The surface this binder covers is mostly loops, with clusters of acidic side chains around an exposed tryptophan and phenylalanine. It belongs to an SMI1/KNR4 family protein from Streptomyces.

The target sequence: MSEQDQVEVAFDRVGAWLRKHAPMSYQALGAPASEAEIAATEAGMHVAFPGELRALLGLHNGTEWCEVEGDEEGELNPAAFLPHGALYSLEQMRQAHTLYANPGPGIGDAALRTRVPWAGDDDGFYGLYVDTEGGQVGRFSNPPEFWPLPYGTITGYLTAVADCLESGHGPFAEDPHKVPGLAAGCLLWERPGGTAPASVEWVPVR

The starting design, a 75-residue minibinder: VSSDESSFRFFISRLENLIEKLRSSSSDPDSPSRVKKLKRRLRASFRRLRRRYPGSDNRPLLEDLARRVERALER

Folding the sequences together gives this model.
């Protein structure tokens, strides 16, 4: 099975679960990126994306917040359905990458460029990177710090997410110390025993 | 590390841009969903900024930003 097929299989499991259980999060998935858009972003970032990342972008160019009925305060982000945040669009990848790879004149570290952010928060404070050499997934923060994660590649990470959603068990309770739950059609990952926004009931996945 | 000051300035600038976008959109009767989206982003962005830069040297600026954020969310 090709690297691209493996990512698609792993993401299709997550997508199928979202479609069935968290339709607002499913609705947040972006349209596919074109090959031209991907290539232009690679050129602007001076990196070549791993094949798994290209395959993922070919399915969805990130995610976008959408309005959630019953969330009058606008507290929910249906797009943030991964333990570590929302899938980034090409533009979000470039913006987050710029923060840690080119922070300013005389500050940048060329080795930081090989870690491409692919999911995280709206501002690029925290998220997931993939290393262009070998495809290893890890966490990033800004200012730049990096921690490899024990899931291997993007396929490994997405497979772990799908396994957790389908079984109700998984490794994310240890890091980032969150369990999956549902609120108003959104998949939200919260600390065990915690509550999501006070205005909306959150129910853990069993 | 050496990039910390540059990152702080960047995030402040982005936060200020969100405040302005919210003010502009709050006067637009055709954009209630956009206003809700901007309010969520503004709350989340400011919270992340405060948590990332907790040092006492930044407190006066962050307290001023807190007041500006609170005012923008009320509109």
């Amino acid at each position: 099975m090709s690297e691209q097929d493996q990512v698609e299989v792993a993401f299709d499991r997550v997508g199928a679960w979202l479609r069935k259980h968290a339709p607002m999060s499913y609705q947040a998935l972006g349209a596919p990126a074109s090959e031209a858009e991907i290539a232009a972003t690679e050129a602007g970032m001076h990196v070549a994306f791993p094949g798994e990342l290209r395959a993922l972008l070919g399915l969805h160019n990130g995610t976008e917040w959408c309005e959630v009925e019953g969330d009058e305060e606008g507290e929910l982000n249906p797009a943030a359905f991964l333990p570590h945040g929302a899938l980034y669009s090409l533009e979000q990848m470039r913006q987050a990458h710029t923060l840690y790879a080119n922070p300013g004149p005389g500050i940048g570290d060329a080795a930081l460029r090989t870690r491409v952010p692919w999911a995280g928060d709206d501002d690029g404070f925290y998220g997931l990177y993939v290393d262009t050499e070998g495809g290893q997934v890890g966490r990033f923060s800004n200012p730049p710090e990096f921690w490899p994660l024990p899931y291997g590649t993007i396929t490994g990470y997405l497979t772990a997410v799908a396994d957790c959603l389908e079984s109700g068990h998984g490794p994310f309770a240890e890091d980032p110390h969150k369990v999956p739950g549902l609120a108003a059609g959104c998949l939200l990952w919260e600390r065990p025993g915690g509550t999501a926004p006070a205005s909306v009931e959150w129910v853990p996945v069993r | 590390v050496s990039s910390d000051e540059s990152s702080f300035r960047f995030f402040i600038s982005r936060l200020e841009n969100l405040i302005e976008k919210l003010r502009s959109s709050s006067s637009d009767p055709d954009s209630p969903s956009r206003v809700k989206k901007l309010k969520r982003r503004l709350r989340a962005s400011f919270r992340r900024l405060r948590r990332r830069y907790p040092g006492s040297d930044n407190r006066p600026l962050l307290e001023d930003l807190a007041r500006r954020v609170e005012r923008a969310l009320e509109r």

All structures and binding changes here come from a model's assessment of each variant, not from measurement.

At the start, the binder's first helix lies against target L99, F125 and P143. Its second helix, rich in lysine and arginine, runs from target W65 and E67 past E73 to the acidic stretch D121 to D123. Each design adds substitutions to the best one so far, the incumbent, and they are kept only if it takes the lead.

What do S2T and R43H do to the starting binder? The design is predicted to bind worse, so the start remains the incumbent. Binder S2 only grazes target I107, while R43, in the second helix, hydrogen bonds to the backbone of target E73. Histidine may be too short to keep that bond, but the model cannot place this variant reliably.

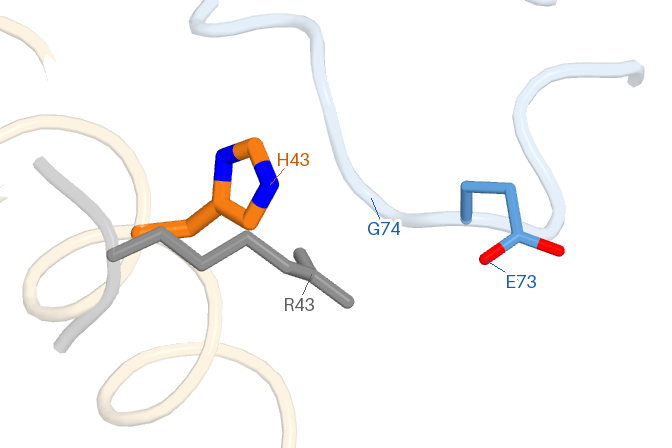
R43H beside target E73 and G74, with the old side chain in gray, the new one in orange and target residues in blue. Dashes in these pictures mark polar contacts in a single prediction; the description keeps to bonds found in a majority of the models.

How does the binder fare with S3R and R40M? It is predicted to bind better and becomes the incumbent. In the first helix, R3 keeps serine's contact with target I107 and also reaches P144. In the second, M40 gives up a salt bridge to target D122 but still rests against W65, G74 and N77, and forms a backbone hydrogen bond with G74. Binder R41 and R43 gain salt bridges to target D122 and E73, respectively. Methionine plausibly suits the tryptophan, though either substitution could account for the gain.

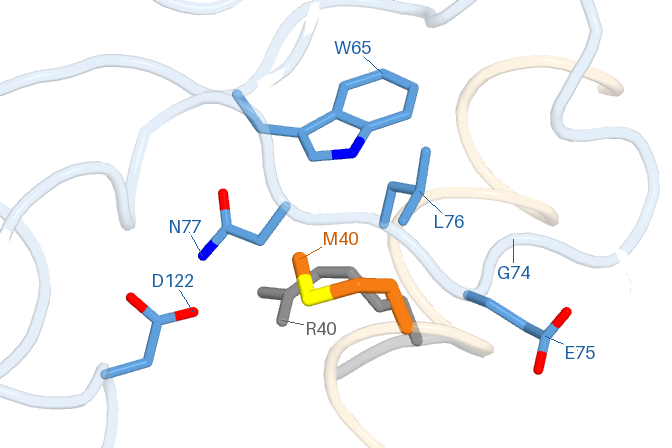
R40M among target W65, G74, N77 and D122.

What happens when R43H is paired with S45D? Predicted binding is far worse, with no dependable pose. In the incumbent, R43 makes a salt bridge to target E73 and hydrogen bonds to that loop's backbone, while S45 hydrogen bonds to target D123. Removing a positive charge and adding a negative one probably goes against this acidic surface.

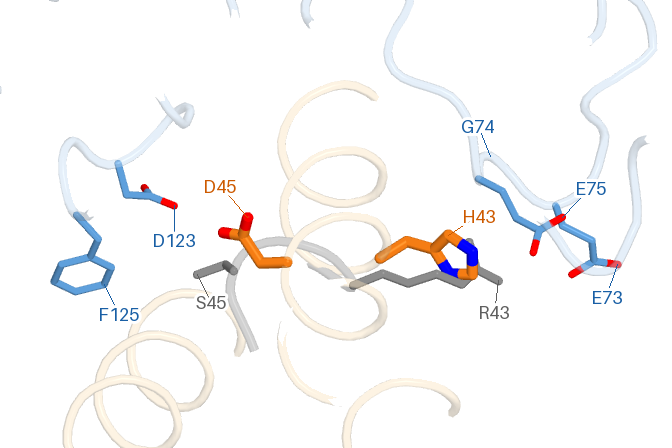
R43H and S45D with target E73, G74, D123 and F125.

And K36N with R52M? This design is predicted to bind far worse. Binder K36 forms salt bridges with target E67 and E72, and R52 lies against target F125, Y126 and P143 while bonding to the backbone of N142. The new contacts are uncertain, but asparagine cannot make those salt bridges and methionine's side chain cannot donate that hydrogen bond.

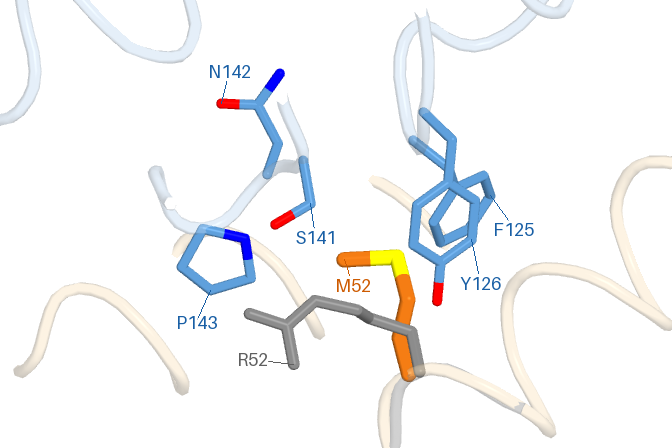
R52M, overlaid on the incumbent's pose, near target F125, Y126, N142 and P143.

Where do K39G and R48L lead? To a design that is predicted to bind far worse and has no clear placement. Binder K39 only brushes target E73 and G74, but a glycine there may destabilize the second helix. Leucine at 48 cannot keep the arginine's salt bridge to target D121. Either could be responsible.

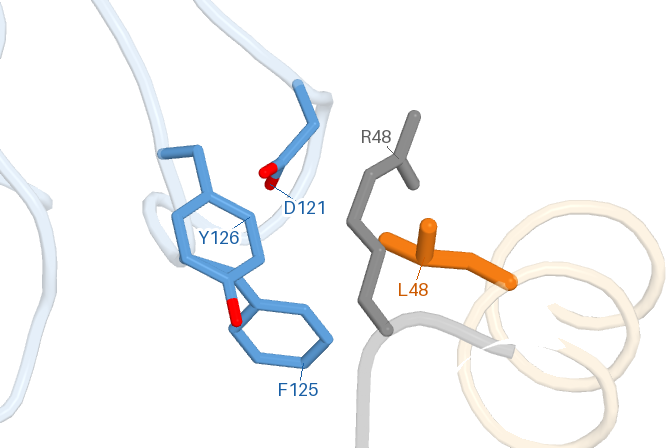
R48L next to target D121, F125 and Y126.

What is the effect of K37D and R43F? The model expects far worse binding and settles on no pose. Binder K37 lies against target W65, and aspartate there would bring negative charge toward an acidic region. Phenylalanine at 43 offers neither the charge nor the hydrogen bond donors that arginine presents to target E73 and G74.

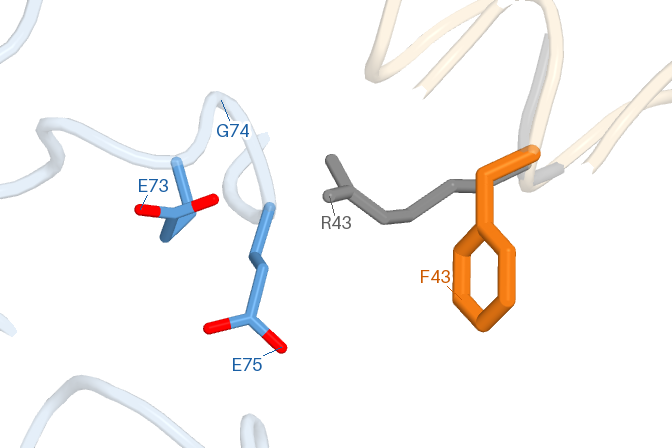
R43F, overlaid on the incumbent's pose, beside target E73, G74 and E75.

How about R43E together with L49F? This pair is predicted to bind far worse. Binder L49 touches target F125, and phenylalanine keeps that position hydrophobic, whereas glutamate at 43 would face target E73 with a like charge. The charge reversal seems the likelier cause, though there is no trustworthy pose to check.

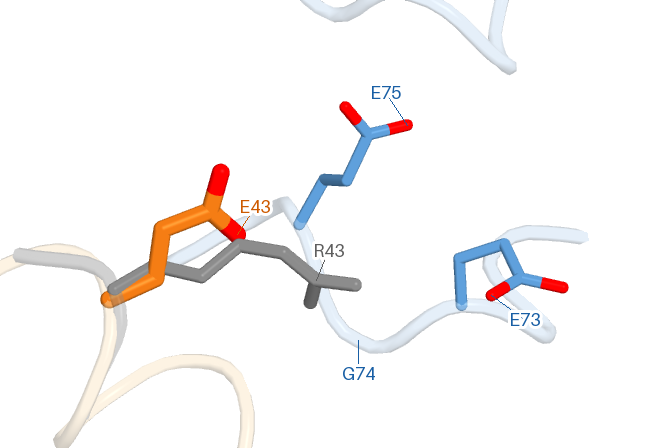
R43E, overlaid on the incumbent's pose, with target E73, G74 and E75.

What comes of R3Q and L49K? Binding is predicted to be far worse, and the binder's position is unresolved. Glutamine has less reach than the arginine that spans target I107 and P144. Lysine at 49 puts a charge where leucine meets the ring of target F125, probably a poor match.

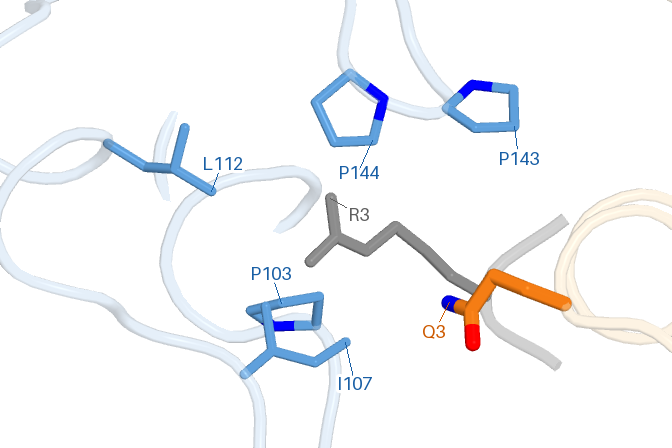
R3Q, overlaid on the incumbent's pose, near target I107, P143 and P144.

What if L49F comes with S33K? The design is predicted to bind better and takes over as the incumbent. Position 33 trades a hydrogen bond to target E67 for contact with W65, whose ring suits lysine's long side chain. F49 has no lasting contact with the target, unlike the leucine it replaces.

The binder also shifts. Its R3 leaves target P144 for G104 and a salt bridge with E145, while its D4 and F11 lose touch with target P143 and L99. The gain may come from this repositioning. Since F49 is tolerated here, suspicion for the earlier loss falls more heavily on R43E.

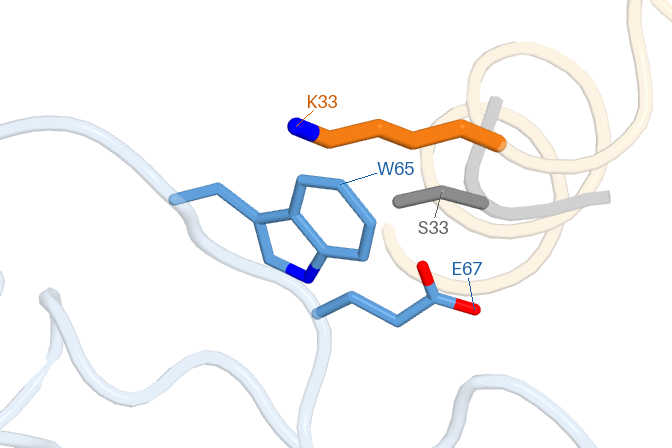
S33K beside target W65 and E67.

How do S7A and M40S compare? They yield a design predicted to bind worse. Binder residue 7 touches target P143 either way, but S40 contacts G74 in place of methionine's partners, W65 and N77. The pose moves, and binder R3 loses its salt bridge to target E145. Serine may be too small to cover the tryptophan.

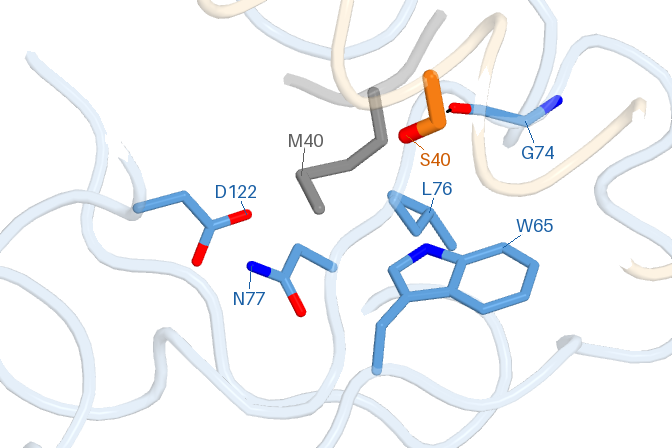
M40S among target W65, G74 and N77.

What do R41F and S45G bring? Far worse predicted binding, with no reliable arrangement of the complex. In the incumbent, R41 rests on target D122 and pairs with D123, and S45 touches target F125. Phenylalanine cannot pair with an aspartate, and glycine both removes a side chain and may loosen the helix.

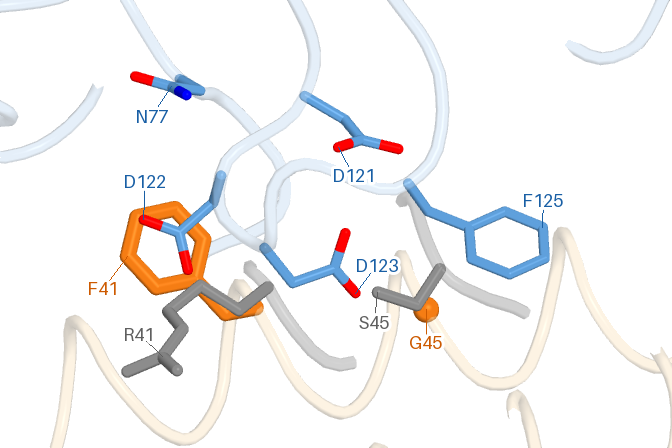
R41F and S45G near target D122, D123 and F125.

How does the binder respond to M40N and R47I? It is predicted to bind far worse. The model gives no firm pose, so the old contacts are the only guide. Asparagine is shorter and more polar than the methionine lying on target W65, and isoleucine forfeits the salt bridge from binder R47 to target E190.

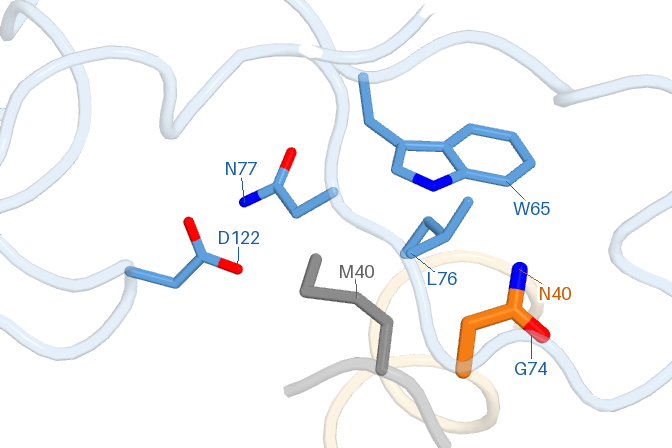
M40N with target W65, G74 and N77.

What about S45Y with L73M? Predicted binding gets worse. Binder position 73, in the third helix, has no persistent target contact before or after. Y45 touches target F125 as serine does, but binder F11 loses F125, and binder R14 and L18 lose contacts with target D123. The larger ring may crowd this patch, at a cost that a new bond from binder R43 to the target G74 backbone does not offset.

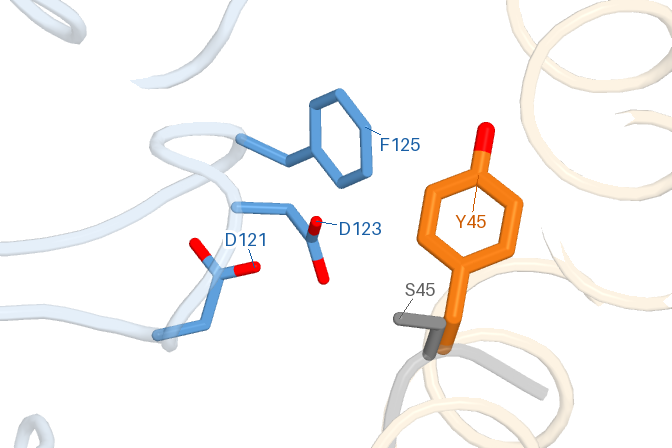
S45Y beside target D121, D123 and F125.

What happens when S6E accompanies R48L? This design is predicted to bind better, making it the incumbent. Binder position 6 only skims target N102 and P143 in either form. In the previous incumbent, R48 has no salt bridge to target D121 and sits near the like-charged target R139. Leucine removes that likely repulsion and nestles against D121, F125 and Y126. Binder F11 also gains target Y126, and binder R14 forms a salt bridge with D123.

R48L was part of a far worse design earlier, so its value seems to depend on the pose, the accompanying substitution, or both.

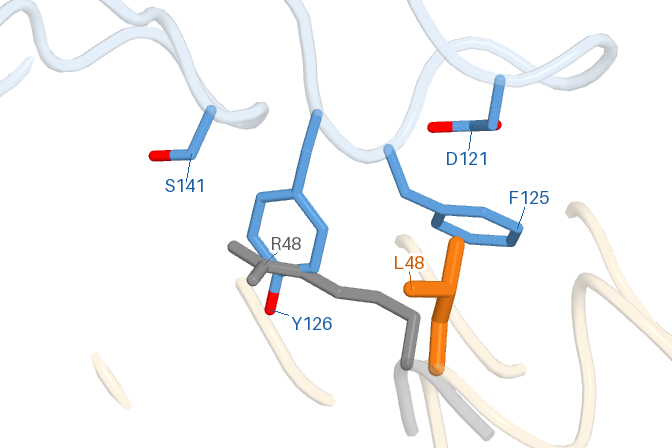
R48L among target D121, F125, Y126 and S141.

Where do K37Y and S45A leave the binder? It is expected to bind far worse. Y37 keeps lysine's contact with target W65, spreads onto G74 and L76, and hydrogen bonds to N77 and D122. But A45 loses serine's hold on target D123 and F125, and the pose shifts, costing binder R3 its bonds to the backbone of target N102 and P103. Local gains appear to be outweighed by losses elsewhere.

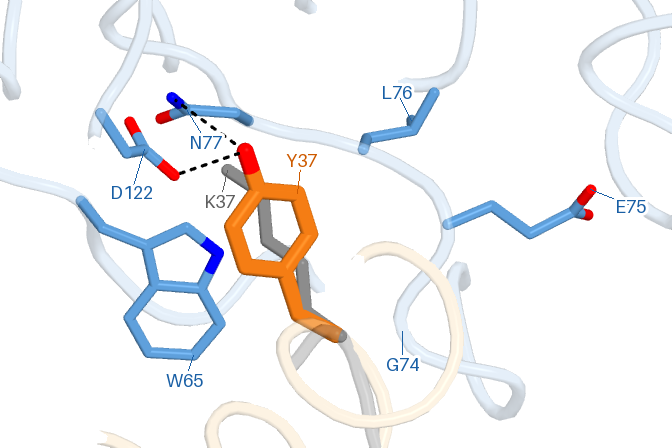
K37Y near target W65, N77 and D122, with the incumbent overlaid on the new pose.

What follows from R3A and F11L? The prediction is far worse binding, without a settled pose. Binder R3 ties the first helix to target N102, P103 and E145, while F11 lies against target F125 and Y126. Alanine cannot reproduce those polar links, and leucine may fit the aromatic patch less well.

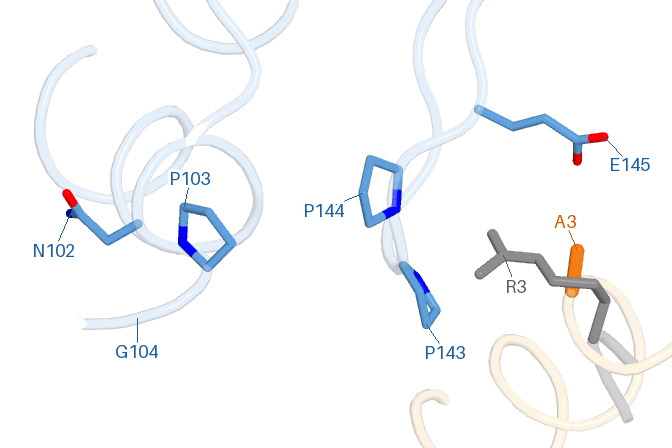
R3A with target N102, P103, G104 and E145.

How do K39R and F49A turn out? The design is predicted to bind worse, and the incumbent stands. R39 gains a salt bridge to target E73, where lysine only brushes G74, but binder R14 loses its salt bridge and S45 its hydrogen bond to target D123. Neither F49 nor A49 consistently touches the target, so direct contacts do not explain these losses. Phenylalanine may help support the binder's own shape.

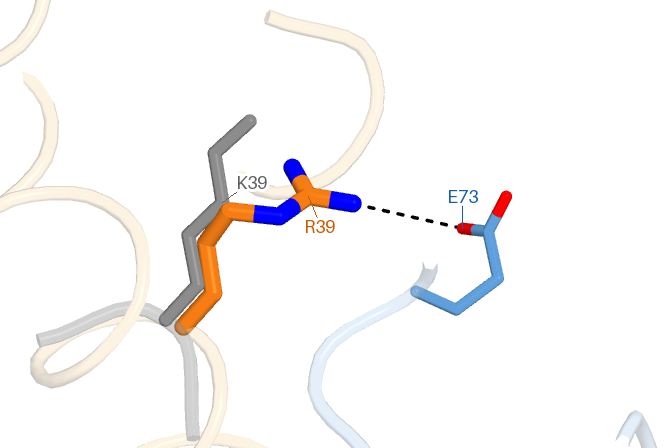
K39R beside target E73.

The best design overall is the one made by adding S6E and R48L, which also carries S3R, S33K, R40M and L49F. It is predicted to bind far better than the start, with a confidently modelled interface.

Its sequence: VSRDEESFRFFISRLENLIEKLRSSSSDPDSPKRVKKLKMRLRASFRLFRRRYPGSDNRPLLEDLARRVERALER

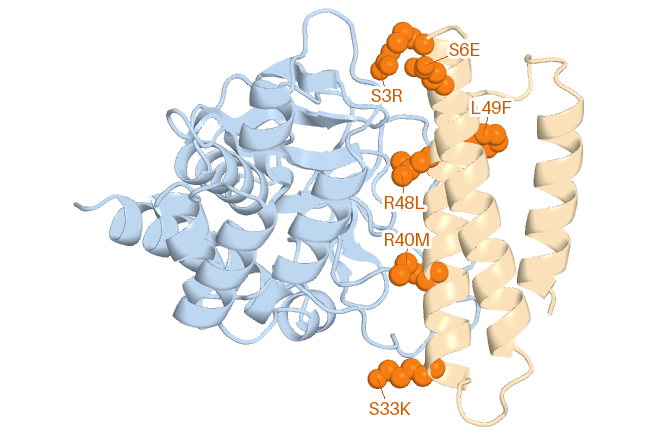
The whole final complex, with the target in pale blue, the binder in pale orange and side chains that differ from the start as orange spheres.

The predictions favor a binder that meets this target's acidic loops with long, positive side chains: binder R3 at target E145 and the backbone around P103, R14 and R41 at D123, K36 at E67, and R43 at E73. Between those charges, they favor covering the aromatic residues. Binder M40 and the long chains of K33, K36 and K37 surround target W65, while binder F10, F11 and L48 cover the patch around target F125 and Y126. A small hydrogen bonding serine suits binder position 45, and a large hydrophobic residue seems to suit 49 even without direct contact.

Because substitutions come in pairs, these preferences are inferences. With that caution, the predictions argue against replacing R43 or S45, shortening R3, putting a small polar residue at 40, or introducing glycine or target-facing acids into the second helix. They also suggest that positive charge needs a suitable partner: where binder position 48 lies near target R139, the favored design has leucine.